# Fitting a minibinder to the greasy and charged surface of a histidine kinase

This site on a Hyphomicrobiales histidine kinase posed a mixed chemical problem. Hydrophobic side chains lay among arginines, a glutamate and an exposed strand, so a binder had to cover nonpolar surface without leaving polar groups short of partners.

Target sequence: MPGLLRPEDLKMISLDAETEEYNRERDLKKKKAQQDKELREAFMSRKVAEKALAIDRVNNAIRIAAQNGQHHLQVITFPSSYCSDGGRRINIADPEWPTTLTGFAKDAYEFYDTELRPLGYKLRAEIISFPGGMPGEVAMSLAW

Starting 77-residue binder: SDEDRAFILLQLAIFLANNLREYEEGAELFKESFELHPSRAAERFLKESAEKNKNMDPEQKKKYQELVEEFKEILEQ

Co-folded model of the target and the binder:
Amino acid sequence: MPGLLRPEDLKMISLDAETEEYNRERDLKKKKAQQDKELREAFMSRKVAEKALAIDRVNNAIRIAAQNGQHHLQVITFPSSYCSDGGRRINIADPEWPTTLTGFAKDAYEFYDTELRPLGYKLRAEIISFPGGMPGEVAMSLAW
Amino acid sequence: SDEDRAFILLQLAIFLANNLREYEEGAELFKESFELHPSRAAERFLKESAEKNKNMDPEQKKKYQELVEEFKEILEQ
Repeated sequence: MPGLLRPEDLKMISLDAETEEYNRERDLKKKKAQQDKELREAFMSRKVAEKALAIDRVNNAIRIAAQNGQHHLQVITFPSSYCSDGGRRINIADPEWPTTLTGFAKDAYEFYDTELRPLGYKLRAEIISFPGGMPGEVAMSLAW
Repeated sequence: SDEDRAFILLQLAIFLANNLREYEEGAELFKESFELHPSRAAERFLKESAEKNKNMDPEQKKKYQELVEEFKEILEQ
């Protein structure tokens, strides 16, 4: 059985524990960064479903909302950082806000513009959270 | 690792279902994540998605609920 630990040994034990905690925190940050990258890439590459299927899905959602007495429906949410201007035009309600959409949001807007706008539907976008005073999530909603 | 990959798939499934309202593809990724690495976290998040997404129609909600029960059964073995 080894003898009693020396104060120098205890200082090294403490330093090792601090190093392990630093390494764990660094590793967690790397995993979250990779996760965020994967989510963004999926959003940027994703397309709205084929027209017939997309129409069926949106009709079903609109019907359910209307049956519940609603006159609007939130269709997607996403980080404002996914907009080309970081959500600025949406935040100030600039009529040119659709030009800032990317990825799946851009494709969803184009489907709306082609299939729903001619029927009288309106599409809105707004920032729904402000973590640290900065634009957080965008919500795009269909209204009628 | 399988656990790390399953966690990424889980986060993608949550994003597709909760943010993009892509319930069918979300369910596929929930299942893929669970098959790669079964976890209480996957079961919990799947259940939460089924409960919080008011835009799901009854068939979509039933599919999610059946998958939740499948996950619970496997985890209790």

Every structure and binding effect here was computed rather than measured. Each mutant was compared with the parent sequence, meaning the best design up to that point.

## Helix 1 and the loop after it

According to the structural model, E22F greatly decreased binding. The binder's loop residue Glu22 had formed salt bridges with the target's Arg46 and Arg57 while resting against its Phe104. Phenylalanine kept only the Phe104 contact, which suggested that a ring was a poor trade for a carboxylate between two arginines.

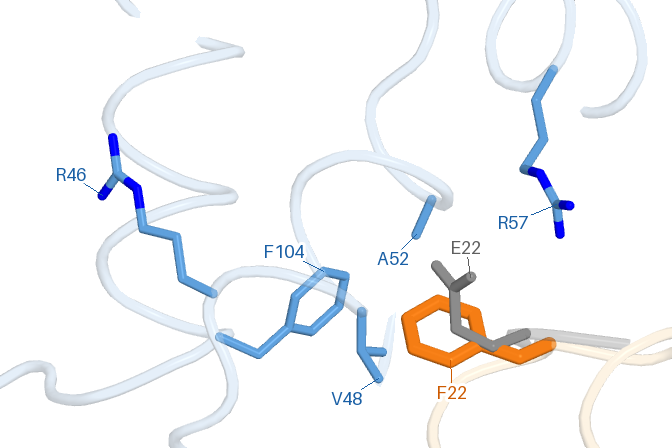
E22F beside the target's Arg46, Arg57 and Phe104, with the old side chain gray, the new one orange and target residues blue. Dashes in these pictures mark polar contacts in a single prediction; the description keeps to bonds found in a majority of the models.

Per the model, F15E probably lowered affinity sharply. Phe15, on the binder's helix 1, had covered the target's Leu39 and Phe43. The mutant could not be placed reliably, plausibly because burying a charge against those side chains costs hydration and offers little in return.

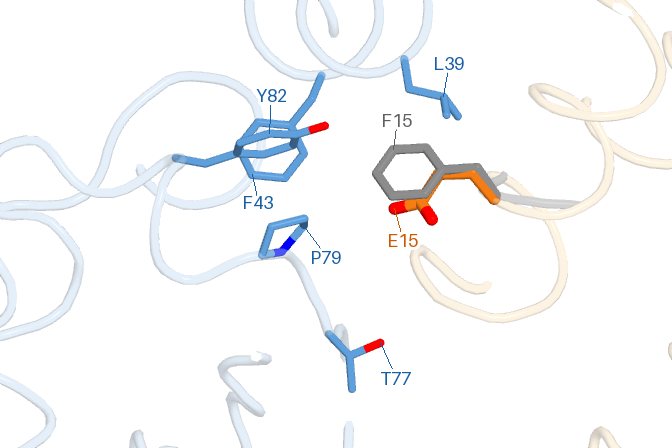
F15E overlaid on the earlier pose, near the target's Leu39, Phe43 and Tyr82.

The change L12R loosened the binder's predicted hold. Leu12, a turn earlier, had nestled against the target's Glu38 and Leu39. Arginine merely grazed these and Ala42, forming no salt bridge with Glu38, and the binder's Leu16 lost its packing on target Arg46. Fit apparently mattered more here than an opposite charge nearby.

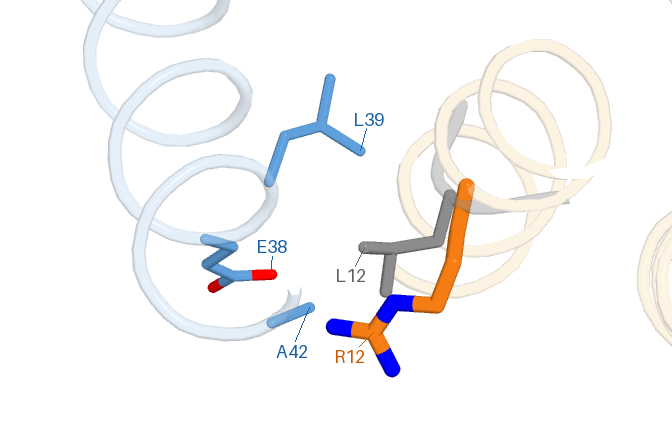
L12R with the target's Glu38, Leu39 and Ala42.

Seemingly, the R21Y/E22Q mutant had lower predicted affinity than the parent sequence. In the loop, Arg21 had hydrogen-bonded to the target's Gln74. Tyrosine bonded to that residue's backbone and packed against target Ala61, Leu73 and Val75, but neutral Gln22 lost both salt bridges. The binder's Asn19 also lost its bonds to target Thr77, and Phe15 left target Leu39. Either substitution could have been responsible.

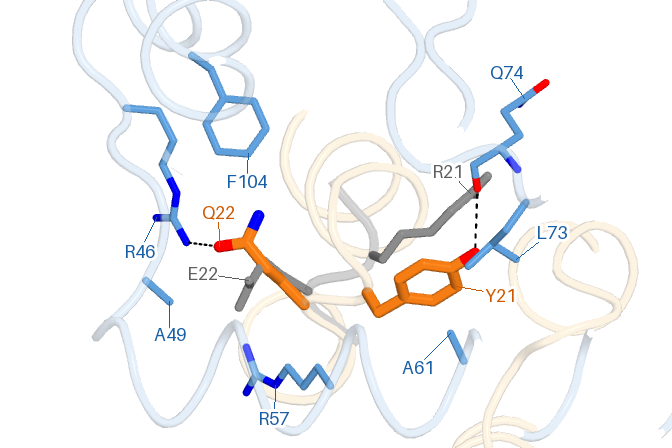
R21Y/E22Q with the old binder overlaid on the new pose, near the target's Arg46, Arg57, Leu73 and Gln74.

Put simply, L12I/R21L made the modelled binder stick less tightly. The pose shifted: Ile12 lay against the target's Ala42 instead of Glu38 and Leu39, while Leu21 traded target Gln74 for packing on Val48 and Val58 and a backbone hydrogen bond to Arg57. The bonds to target Thr77 disappeared again, and the new hydrophobic contacts apparently did not compensate.

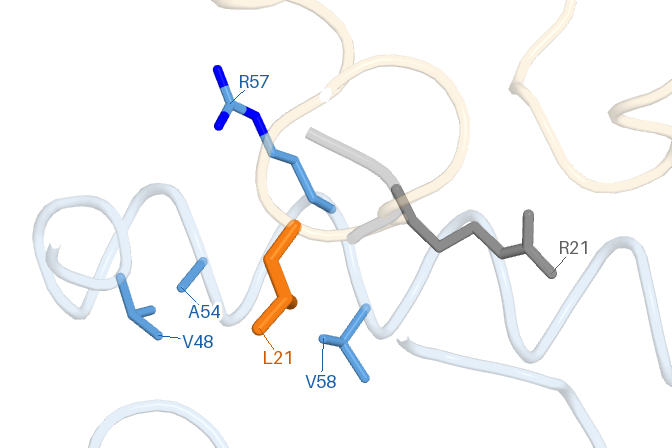
R21L with the old binder overlaid on the new pose, near the target's Val48, Arg57 and Val58.

## The loop around position 56

When M56I was introduced into the parent sequence, predicted binding improved. Both methionine and isoleucine only brushed the target's Ile64. The neighbouring binder residue Asn55, however, gained packing on target Ala65 and hydrogen bonds to Asn68 and Gln70, although Glu22 lost its contact with target Arg46. The branched side chain may have helped by settling the loop. M56I was carried forward.

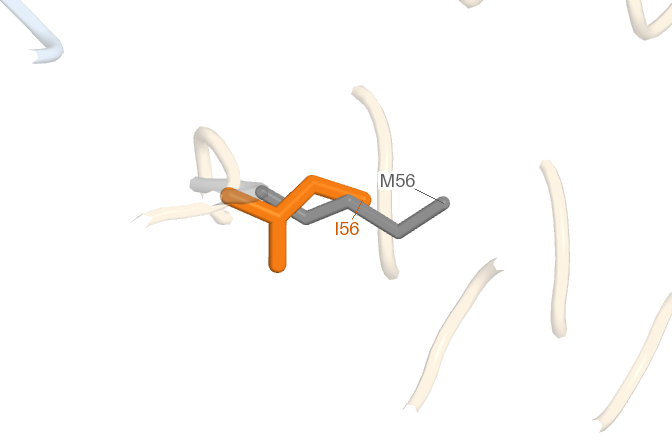
M56I, with no target residue close enough to be drawn.

## Acidic residues facing the target's arginines

According to the structural model, E24D left binding about the same. Both acids on the binder's helix 2 formed a salt bridge with the target's Arg57, so the shorter reach seemed sufficient. The parent sequence kept Glu24.

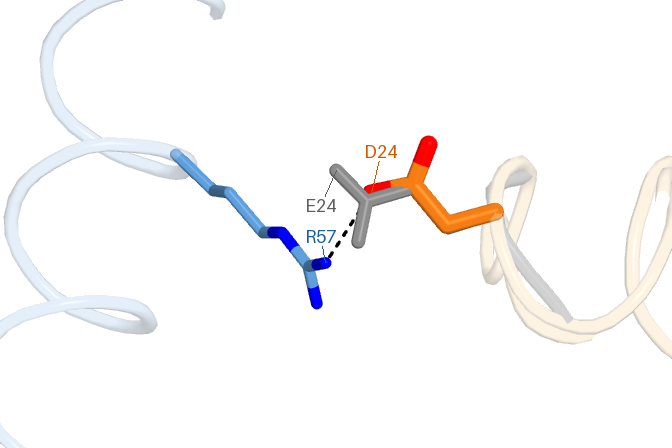
E24D with the target's Arg57.

Per the model, E22Y probably reduced affinity by a wide margin. Tyrosine kept the contact with the target's Phe104 and hydrogen-bonded to the backbone of its Ala49, but gave up the Arg57 salt bridge. The binder's Glu25 picked up that arginine, evidently without making up the loss. As with phenylalanine, the missing charge was the likely cause.

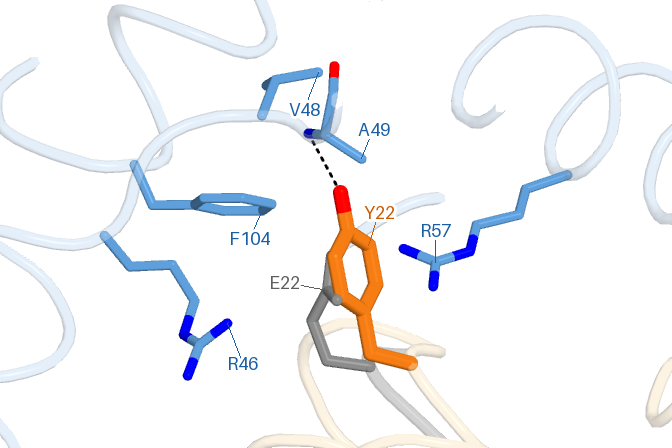
E22Y among the target's Arg46, Ala49, Arg57 and Phe104.

## The end of helix 1 and the contacts near target Ile64

The change F15W/P58Y left the predicted hold much looser. Phe15 had sat on the target's Leu39 and Phe43, whereas Pro58, on the binder's helix 4, had just skimmed target Ile64. No dependable pose emerged. Tryptophan might have been too bulky, or losing proline might have disturbed the start of that helix; the pair did not separate these possibilities.

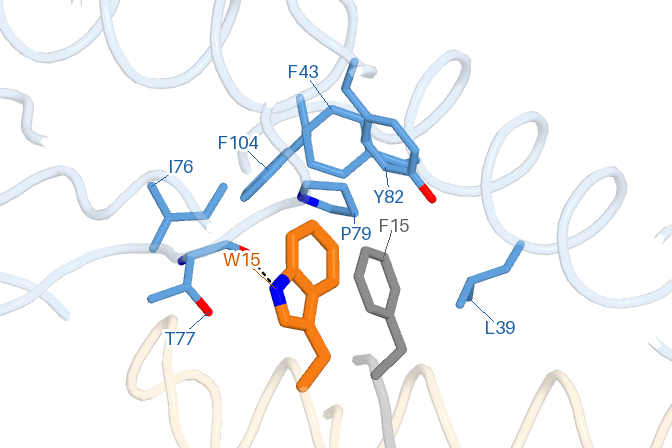
F15W near the target's Leu39, Phe43 and Tyr82.

The N19Q/N55I mutant appeared, in the prediction, to have lower affinity than the parent sequence. Gln19 kept asparagine's bonds to the target's Thr77 and added others to its backbone and to Glu137. Ile55 made no lasting contact, whereas Asn55 had packed on target Ile64, Ala65 and Leu73 and bonded to Asn68 and Gln70. That loss was the likelier explanation, though neither substitution was tested alone.

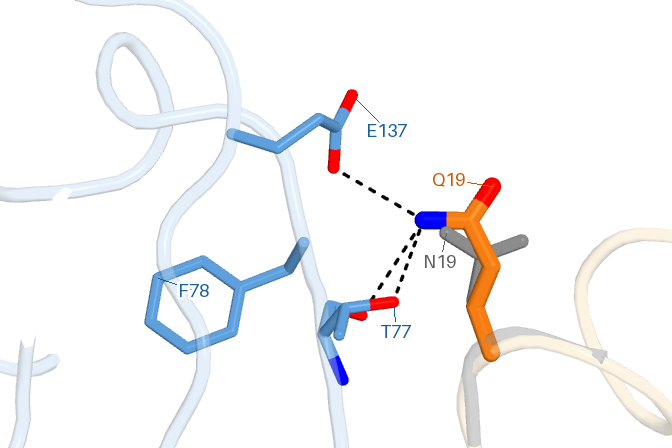
N19Q with the target's Thr77, Phe78 and Glu137.

In short, L20K was predicted to make the binder stick far less tightly. Leu20, at the end of helix 1, had packed against the target's Phe43 and Phe104. Lysine yielded no trustworthy pose, presumably because it brought a positive charge into an aromatic patch near the target's arginines.

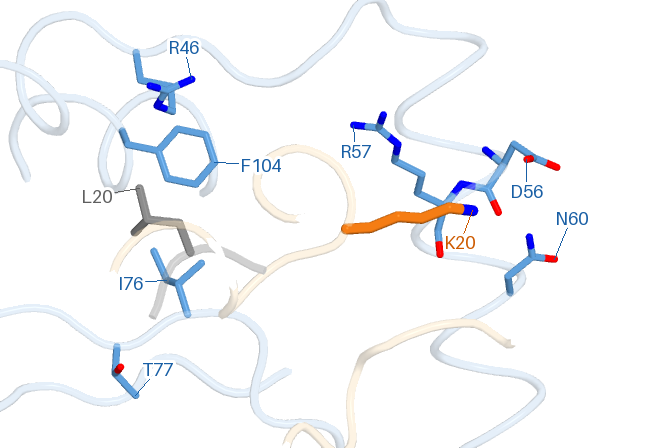
L20K overlaid on the earlier pose, near the target's Arg46, Arg57 and Phe104.

Introducing D57G into the parent sequence greatly weakened predicted binding. The binder's Asp57 had only lightly touched the target's Asn60 and Ile64, and glycine still grazed Ile64. Yet Asn55 lost its contacts with target Ala65 and Asn68, hinting that flexible glycine had unsettled the loop.

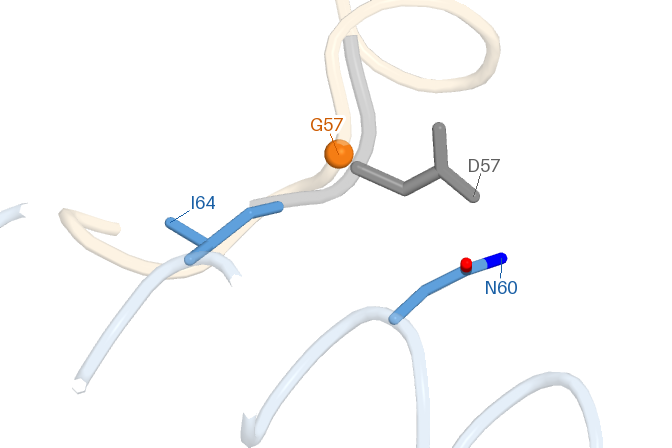
D57G with the target's Asn60 and Ile64.

## Along the face of helix 1

According to the structural model, I8N/L16F increased binding. Ile8 had leaned on the target's Glu38, whereas Asn8 hydrogen-bonded to its Gln35. Phe16 kept leucine's packing on target Arg46 and also reached Ala42. Elsewhere, the binder's Glu22 regained its Arg46 salt bridge and Arg21 bonded to the backbone of target Gln74. Either substitution could have helped, and both joined the parent sequence.

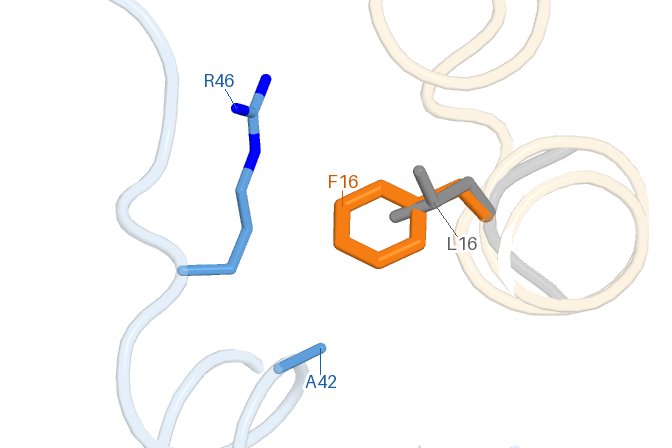
L16F with the target's Ala42 and Arg46.

Per the model, F7Y/F16L probably did not alter affinity appreciably. Tyr7 had less contact with the target's Gln35 than phenylalanine did, and Leu16 kept target Arg46 but lost Ala42. The two bonds just gained by Arg21 and Glu22 also vanished. These losses did not explain the neutral result, which cautioned against crediting Phe16 alone for the previous gain. Neither substitution was kept.

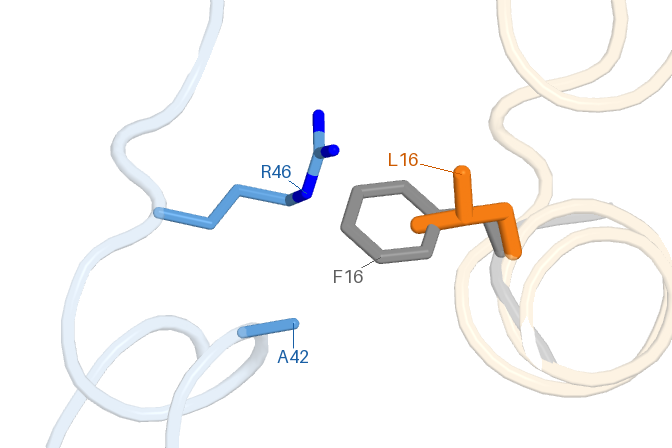
F16L with the target's Ala42 and Arg46.

The change L12I, made alone, loosened the computed hold substantially. Leucine had packed on the target's Leu39, but isoleucine scarcely reached Glu38, Leu39 or Ala42. Since arginine had also lost this packing, leucine's particular shape seemed to matter: isoleucine is just as hydrophobic but branches closer to the backbone.

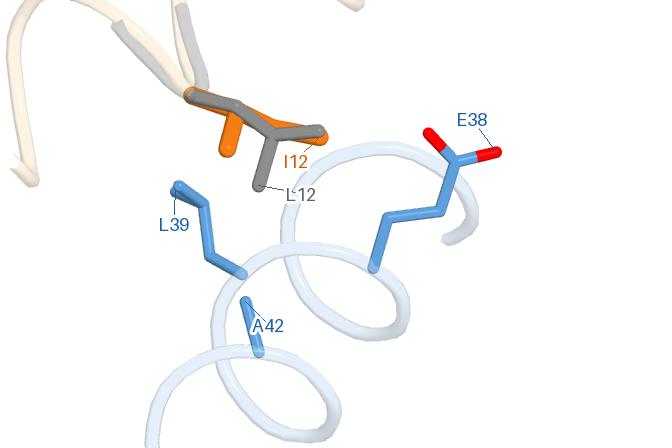
L12I with the target's Glu38, Leu39 and Ala42.

## The helix 2 salt bridge

Seemingly, E24D on the updated parent sequence had much the same predicted affinity. Aspartate again preserved the salt bridge with the target's Arg57. The binder's Arg21 lost its bond to target Gln74 and Asn55 its packing on target Ile64, at no evident cost. Glu24 stayed.

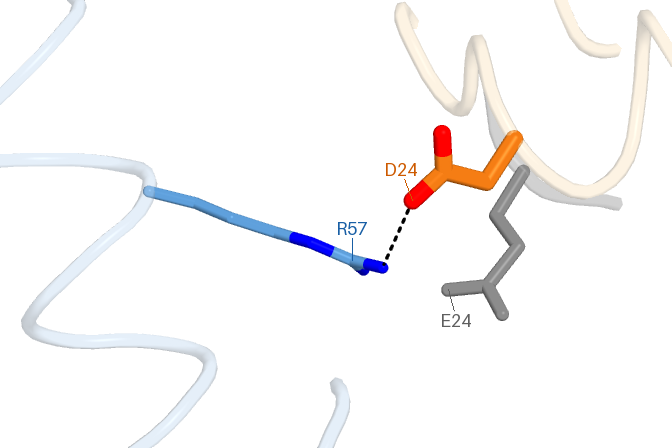
E24D beside the target's Arg57.

## What the target wanted

The best design carried I8N/L16F/M56I and was predicted to bind far better than the start, with a confidently modelled interface.

Final sequence: SDEDRAFNLLQLAIFFANNLREYEEGAELFKESFELHPSRAAERFLKESAEKNKNIDPEQKKKYQELVEEFKEILEQ

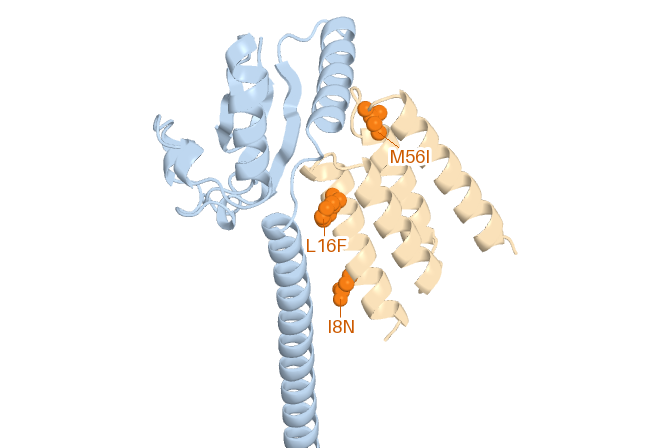
The final complex, with the target pale blue, the binder pale orange and the side chains that differ from the start as orange spheres.

The predictions favored a closely fitted hydrophobic face on helix 1, with binder Leu12, Phe15 and Leu20 covering the target's Leu39, Phe43 and Phe104. Beside it they favored Glu22 facing the target's arginines, and accepted either acid at position 24. The better designs also kept binder Asn19 bonded to target Thr77, and carried Asn8 together with Phe16.

In the other contacting loop, the predictions favored Ile56 and Asp57, apparently to position Asn55 against the target's Ala65, Asn68 and Gln70. They disfavored charges at binder positions 12, 15 and 20, isoleucine at 12, aromatic rings at 22 and glycine at 57.